Our target was the preprotein translocase subunit SecB from an unclassified Absiella.

Target sequence: MENQPYLFLGFHLEKINFQKNQIEDLQEIRISISSYGYDEEECVFSLSIVIELDYENSKNNEFHYIAGYKIQDEETMEDIKRDKNINDYISVFVSFVIPFIRSNITSITIDSGTAVVLPIINCRTITLDKTIVLSVDK

Starting binder sequence: SLEAFLDSLGLSPENYEMFENLARLYEDFREEGKSKRFFRALEGGFKDPEMREEMKRFVEWLKSQ

Modelled complex:
């Protein structure tokens, strides 16, 4: 297990703001990378991922997740830091956590009585400067 | 076939979806001429030994296609 470019450290729910809503009021689901960082001392690249549930009469329903990746070789570290490359790594890194985020949001919202299931997401579209907007059809 | 391969691994629903996402992502990277970057970005280690083995088998399968 030596010579891996990085080690996936895991992810966690950092912050949640959510209130009960009727499922028929859900209009949009938004997904974005709110920030990223690289800790030079620990060699940890981190992503902050935000899922917003936008209801007709209820705003600020947000789920904030943080995923961490220990960068273990210098070539990978330099490659990630280049502006033209970082979104390539983000697409892969986000692919590790999206399914668990989906399960977590469904689990939390089902406990409120109105389950929300994230649609299938093309992870190639998840980049630093874009918010993915998923319209809810009904 | 991707489905047959993934079924052979006995994955949880979340891990199954992860590998499906990665397989679709690989097609995008390959069309962009970025296969080497995809595999470099994908060859990360996991704390869970079972996940490390499953990822290794997935990478081997992708390269064999």

Every structure and every effect on binding here was computed, a judgment about a predicted interface rather than a measurement.

## Variant 1: position 17

Upon p.Glu17Gln, the binder was predicted to form the complex less readily than the starting design, which remained the current lead. Glutamine, in the binder's second helix, still lay against target Pro99, but the salt bridge to target Arg102 became a hydrogen bond. Binder Asn21 also left target Cys123. Either change might have contributed.

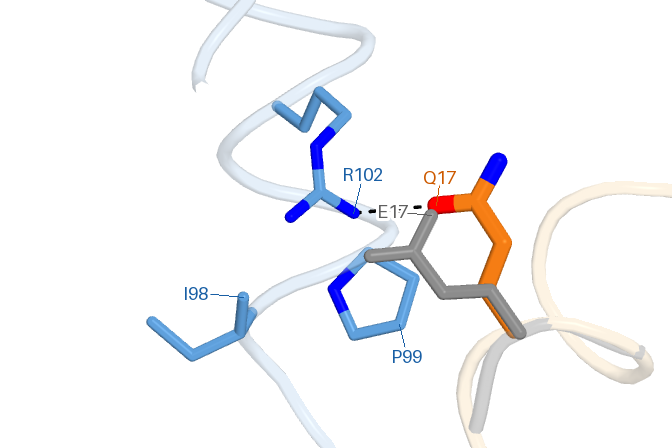
The p.Glu17Gln mutation near target Pro99 and Arg102, with the old side chain gray, the new one orange and target residues blue. Only one of the repeated predictions is pictured each time, with dashes for its possible hydrogen bonds; the discussion ignores those that don't recur across predictions.

## Variant 2: positions 18, 34, 40 and 41

Carrying p.Met18Gln/p.Lys34Arg/p.Arg40Lys/p.Ala41Ser, the binder was expected to bind far worse than the current lead, and we set it aside. No reliable placement emerged, so we had only the old contacts to consider. Binder Met18 had touched target Phe96, and binder Ala41 target Tyr89 and Val92. Polar replacements may have suited those surfaces poorly, but the other mutations also altered salt-bridging residues.

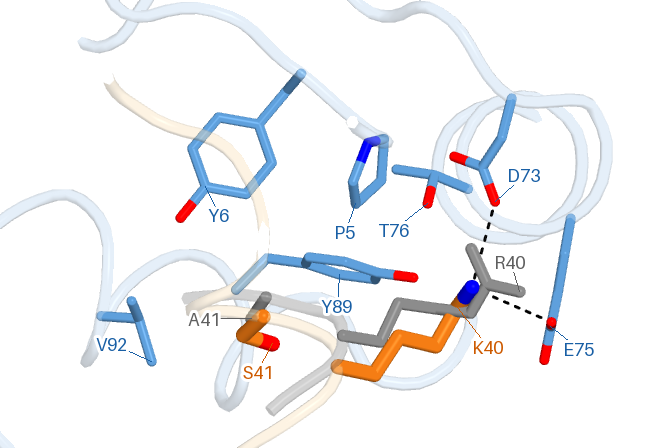
The p.Arg40Lys/p.Ala41Ser mutations with target Asp73, Glu75, Tyr89 and Val92.

## Variant 3: position 22

Predicted binding by the p.Leu22Phe variant surpassed that of the current lead, and it took over. Like leucine, phenylalanine reached from the second helix to target Ser95 and Phe96, and its broad ring plausibly covered them better. Binder Met18 gained target Phe100, and new hydrogen bonds reached target Gln4, although the binder's third helix gave up some packing.

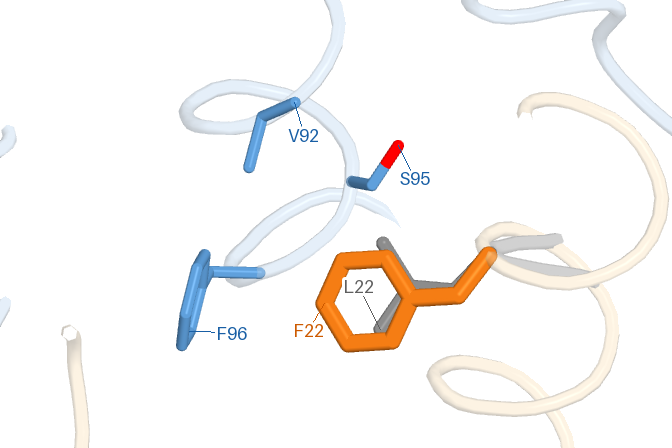
The p.Leu22Phe mutation with target Val92, Ser95 and Phe96.

## Variant 4: position 45

Upon p.Gly45Trp, the modelled complex formed less readily, so we kept the current lead. Binder Gly45, in a loop, had made backbone-to-backbone hydrogen bonds with Tyr6 and Phe8 of a target strand. Tryptophan only grazed them. Having no side chain to accommodate, glycine probably allowed a close approach that the bulky ring prevented.

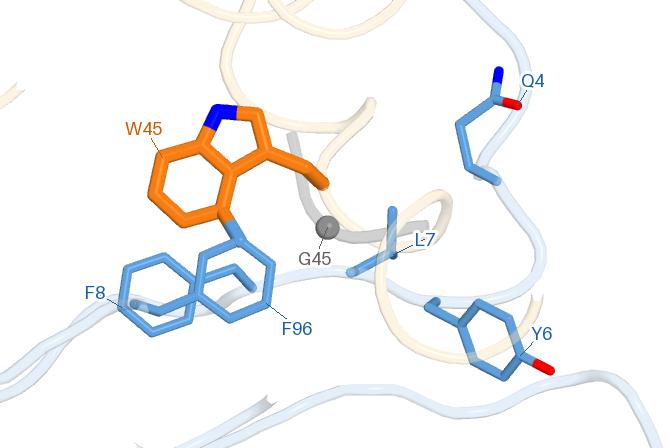
The p.Gly45Trp mutation with target Tyr6, Leu7 and Phe8.

## Variant 5: positions 18, 41 and 47

Carrying p.Met18Ile/p.Ala41Leu/p.Lys47Glu, the binder was predicted to bind better, and it became the current lead. Ile18 kept target Phe96 and exchanged target Phe100 for Pro99. Leu41, in the third helix, kept its backbone bond to target Tyr6 and extended its packing from target Val92 to Asp88 and Tyr89. Glu47 hardly reached target Leu7, where lysine had rested. Better hydrophobic filling was a reasonable explanation, but no mutation was isolated.

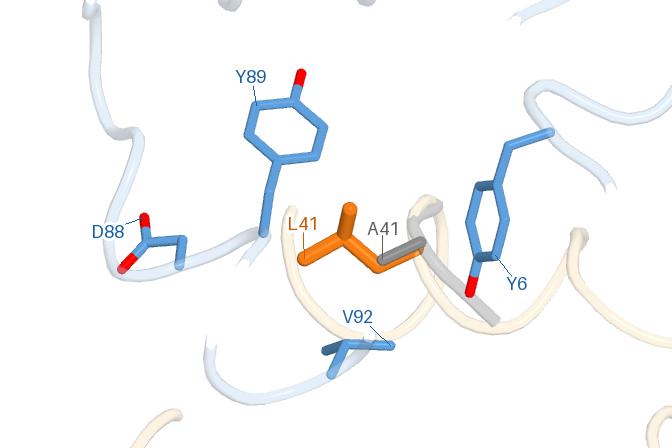
The p.Ala41Leu mutation with target Tyr6, Asp88, Tyr89 and Val92.

## Variant 6: positions 18, 40, 41 and 47

Computed binding by the p.Ile18Phe/p.Arg40Phe/p.Leu41Glu/p.Glu47Arg variant fell far behind that of the current lead, which stayed. Its position on the target was uncertain. Phenylalanine could not preserve binder Arg40's salt bridge to target Asp73, and glutamate put a negative charge where binder Leu41 had met target Asp88, Tyr89 and Val92. Both were plausible costs, as was the added bulk at binder position 18.

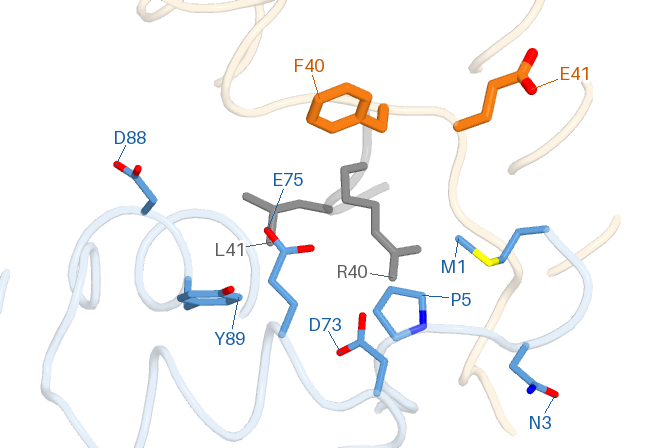
The p.Arg40Phe/p.Leu41Glu mutations laid onto the earlier design's pose, with target Asp73, Glu75, Asp88 and Tyr89.

## Variant 7: positions 4, 31 and 59

Upon p.Ala4Glu/p.Glu31Lys/p.Val59Met, the complex was predicted to form about as readily as before, and we did not adopt the mutations. These sites, in the binder's first, second and fourth helices, made no lasting contact with the target before or after. That probably explained their tolerance.

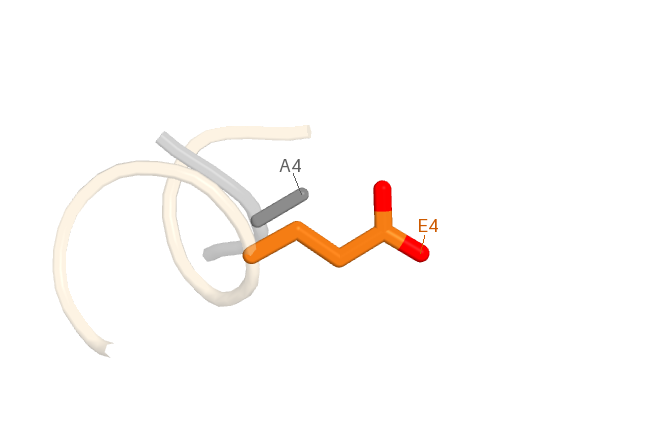
The p.Ala4Glu mutation, with no target residue near enough to draw.

## Variant 8: position 40

Carrying p.Arg40Lys, the binder was expected to bind much like the current lead, which we retained. Arginine had formed a salt bridge from the third helix to target Asp73, and lysine formed one to target Glu75 instead. Either positive side chain could apparently find a partner on this acidic patch.

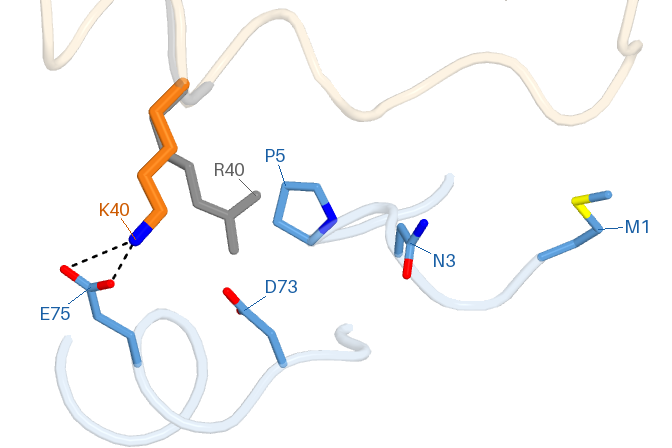
The p.Arg40Lys mutation with target Pro5, Asp73 and Glu75.

## Variant 9: positions 24, 29 and 45

Predicted binding by the p.Arg24Lys/p.Phe29Ile/p.Gly45Asp variant trailed the current lead by a wide margin, and we dropped it. It had no dependable bound arrangement. Binder Arg24 had only brushed the target, but binder Phe29 had rested on target Asp88 and Arg124, and binder Gly45 had bonded to the target strand. Losing the glycine was a suspect, given the tryptophan result, though losing the ring could also have mattered.

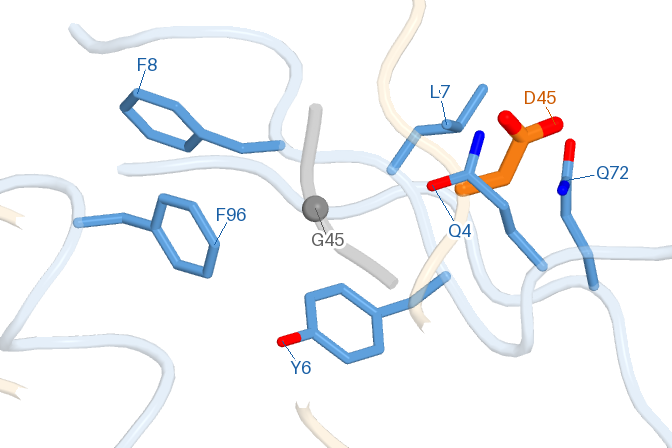
The p.Gly45Asp mutation laid onto the earlier design's pose, with target Gln4, Tyr6 and Phe8.

## Variant 10: positions 18, 38, 40 and 59

Upon p.Ile18Val/p.Phe38Met/p.Arg40Lys/p.Val59Met, the modelled complex formed more readily, and this became the current lead. Val18 added target Phe100 to isoleucine's partners, Phe96 and Pro99. Met38 lay against target Asp88 and Tyr89, whereas phenylalanine had touched target Val92. Lys40 met target Pro5 instead of bridging to target Asp73, and Met59 stayed clear of the interface. Those last two mutations had appeared in neutral variants, which pointed tentatively to positions 18 and 38.

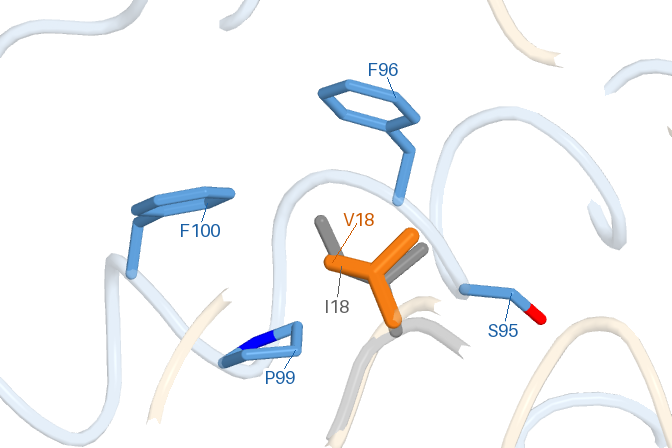
The p.Ile18Val mutation with target Phe96, Pro99 and Phe100.

## Variant 11: position 40

Carrying p.Lys40Glu, the binder was predicted to bind worse than the current lead, so lysine stayed. Glutamate nearly lost the contact that lysine had made with target Pro5. It may also have been repelled by target Asp73 and Glu75, the acids that positive residues here had reached in earlier designs.

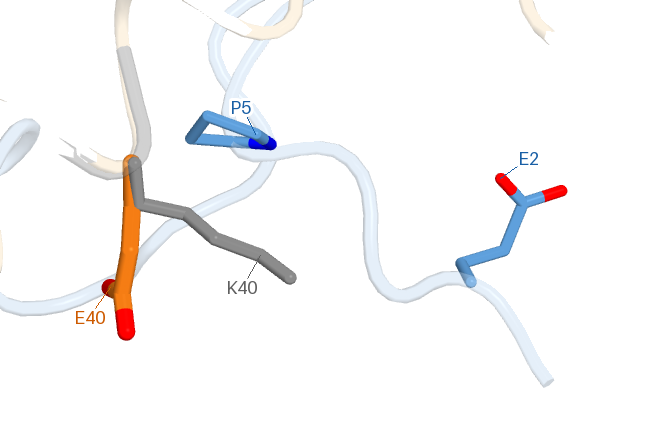
The p.Lys40Glu mutation with target Glu2 and Pro5.

## Variant 12: positions 28, 38 and 54

Computed binding by the p.Asp28Glu/p.Met38Leu/p.Glu54Asp variant trailed that of the current lead, and we left it behind. Glu28 touched target Arg124 and hydrogen-bonded to target Asn122, but lacked aspartate's salt bridge to that arginine. Leu38 lost target Asp88 and Tyr89, scarcely reaching target Val92. Binder position 54 remained off the interface. The first two mutations were conservative, yet either could have spoiled a fit that depended on length or branching.

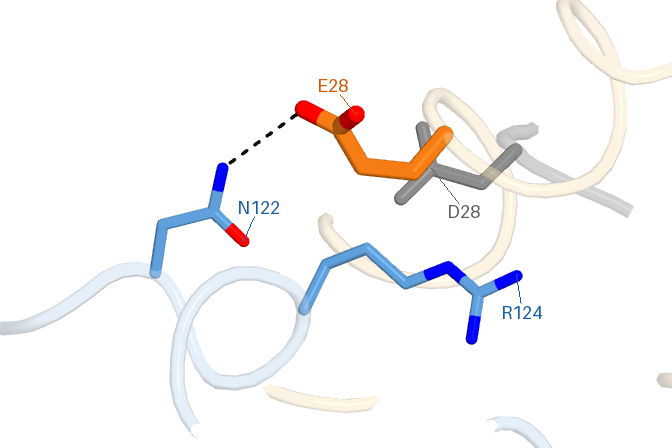
The p.Asp28Glu mutation with target Asn122 and Arg124.

## Variant 13: position 52

Upon p.Arg52Gln, the complex was expected to form about as readily, and the current lead stood. Glutamine, in the fourth helix, kept arginine's contact with target Gln4 and added a hydrogen bond to it. Such a bond near the target's N-terminus may have gained little over bonding to water.

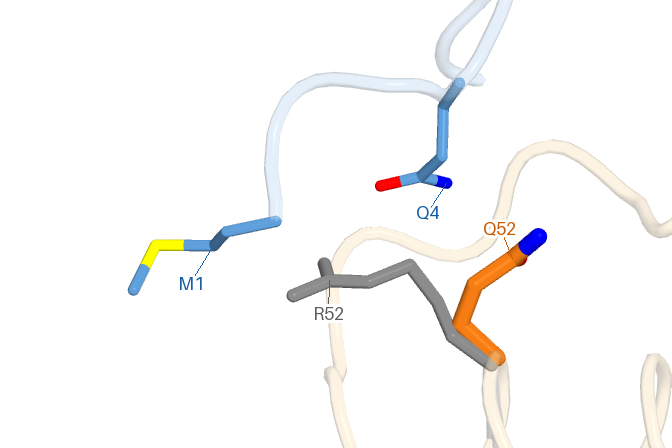
The p.Arg52Gln mutation with target Met1 and Gln4.

## Variant 14: position 18

Carrying p.Val18Met, the binder was predicted to bind worse than the current lead, so we kept valine. Methionine, the original residue, touched target Phe96 and Phe100 but missed Pro99, and binder Phe46 lost its backbone bond to target Gln4. Compact valine seemed to fit this patch better than a long, flexible chain.

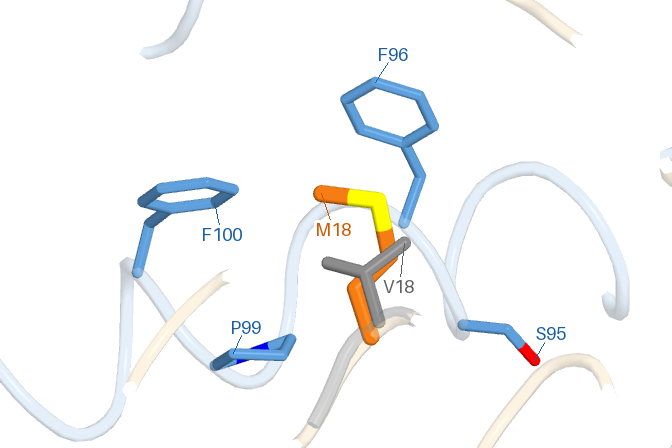
The p.Val18Met mutation with target Phe96, Pro99 and Phe100.

## Variant 15: positions 25, 41, 45 and 47

Modelled binding by the p.Leu25Met/p.Leu41Val/p.Gly45Pro/p.Glu47Ala variant fell far short of the current lead, and we discarded it. Met25 kept target Ser91 and Val92 and added Arg124, but the shorter Val41 lost target Val92, and Ala47 almost lost target Leu7. Pro45 rested on target Tyr6 and Phe96 without glycine's backbone bond to target Phe8. Proline has no amide hydrogen to donate, making it a likely contributor, though it was not tested alone.

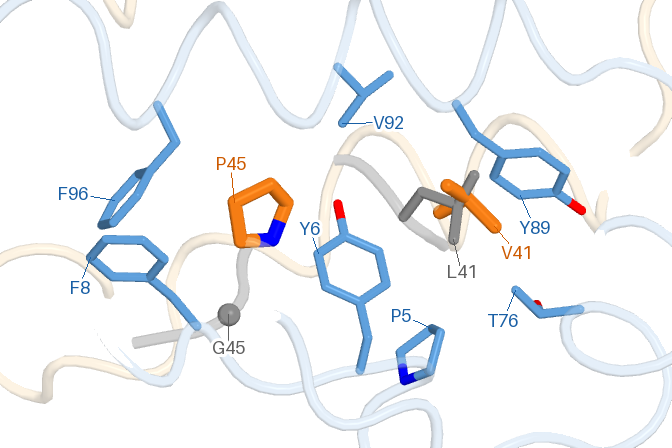
The p.Leu41Val/p.Gly45Pro mutations with target Tyr6, Phe8, Val92 and Phe96.

## Variant 16: position 18

Upon p.Val18Phe, the complex was predicted to form far less readily, and valine again stayed. The ring touched target Phe96 and Pro99 but lost Phe100. Binder Glu14 also lost packing against target Ser103, and binder Phe22 against target Val92. Losses on both sides suggested that an oversized residue had disturbed the seating of the second helix.

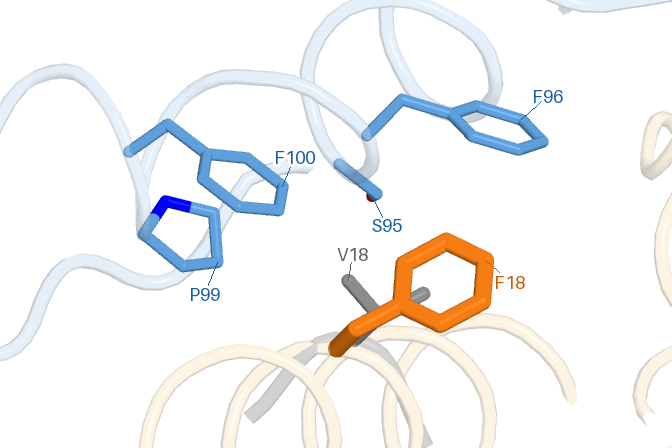
The p.Val18Phe mutation with target Phe96, Pro99 and Phe100.

## Variant 17: position 17

Carrying p.Glu17Lys, the binder was expected to bind like the current lead, which we kept. Lysine still lay against target Pro99 but lost the salt bridge to target Arg102, while binder Gly44 and Gly45 gained backbone bonds near the target's N-terminus. The bridge thus looked dispensable here, and its loss alone did not explain glutamine's result in the starting design.

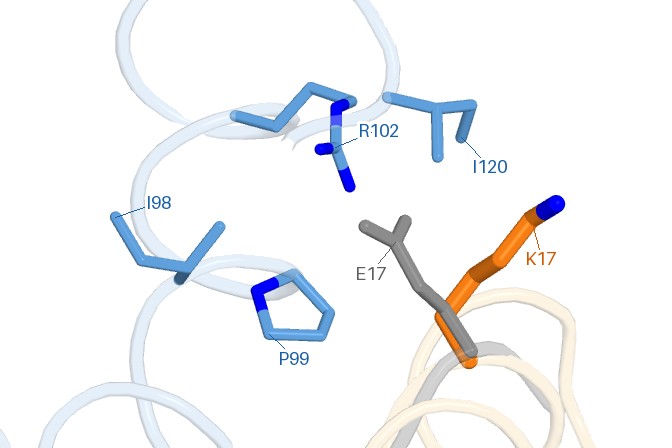
The p.Glu17Lys mutation with target Pro99 and Arg102.

## Variant 18: position 47

Predicted binding by the p.Glu47Asn variant resembled that of the current lead, so glutamate stayed. This loop residue traded contact with target Leu7 for a hydrogen bond to the backbone of target Phe8, apparently an even exchange.

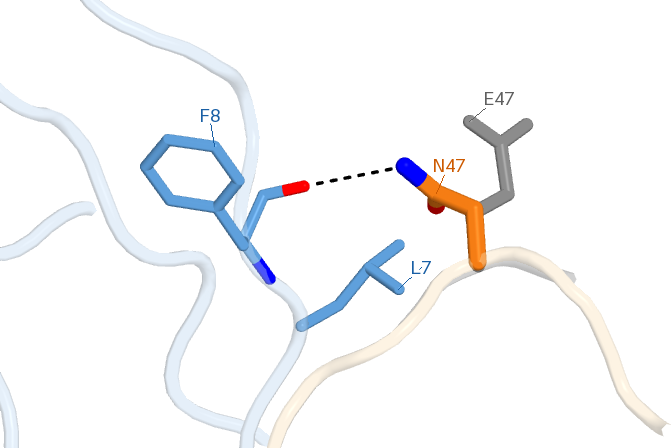
The p.Glu47Asn mutation with target Leu7 and Phe8.

## What the predictions favored

Variant 10 was the best design overall, with a confidently modelled interface and predicted binding far better than at the start. It carried p.Met18Val/p.Leu22Phe/p.Phe38Met/p.Arg40Lys/p.Ala41Leu/p.Lys47Glu/p.Val59Met.

Final binder sequence: SLEAFLDSLGLSPENYEVFENFARLYEDFREEGKSKRMFKLLEGGFEDPEMREEMKRFMEWLKSQ

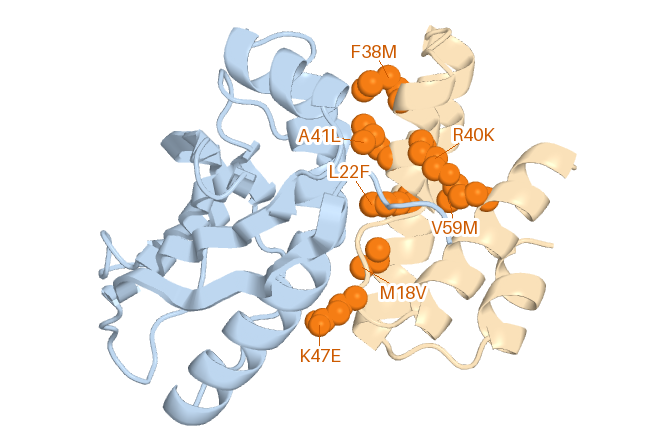
The final complex, with the target pale blue, the binder pale orange and side chains that differ from the start as orange spheres.

The predictions favored well-fitted hydrophobic side chains along the target surface from Tyr89 to Phe100. Binder position 18 wanted a small, branched residue against target Phe96, Pro99 and Phe100, while position 22 preferred an aromatic ring against target Ser95 and Phe96. Binder Met38 and Leu41 covered target Tyr89, although their benefits appeared only in combinations.

Around that core, the predictions favored glycine at binder position 45, for backbone bonding to the target strand, and a positive residue at 40. Binder Asp28 and Glu32 paired with target Arg124, and binder Lys34 and Arg37 with target acids, but none was tested alone. Binder positions 47 and 52 tolerated the polar swaps tried singly.

The changes to avoid, by these predictions, were a long or bulky residue at binder position 18, a negative charge at 40, and any side chain that crowded the loop at 45 away from the target's backbone.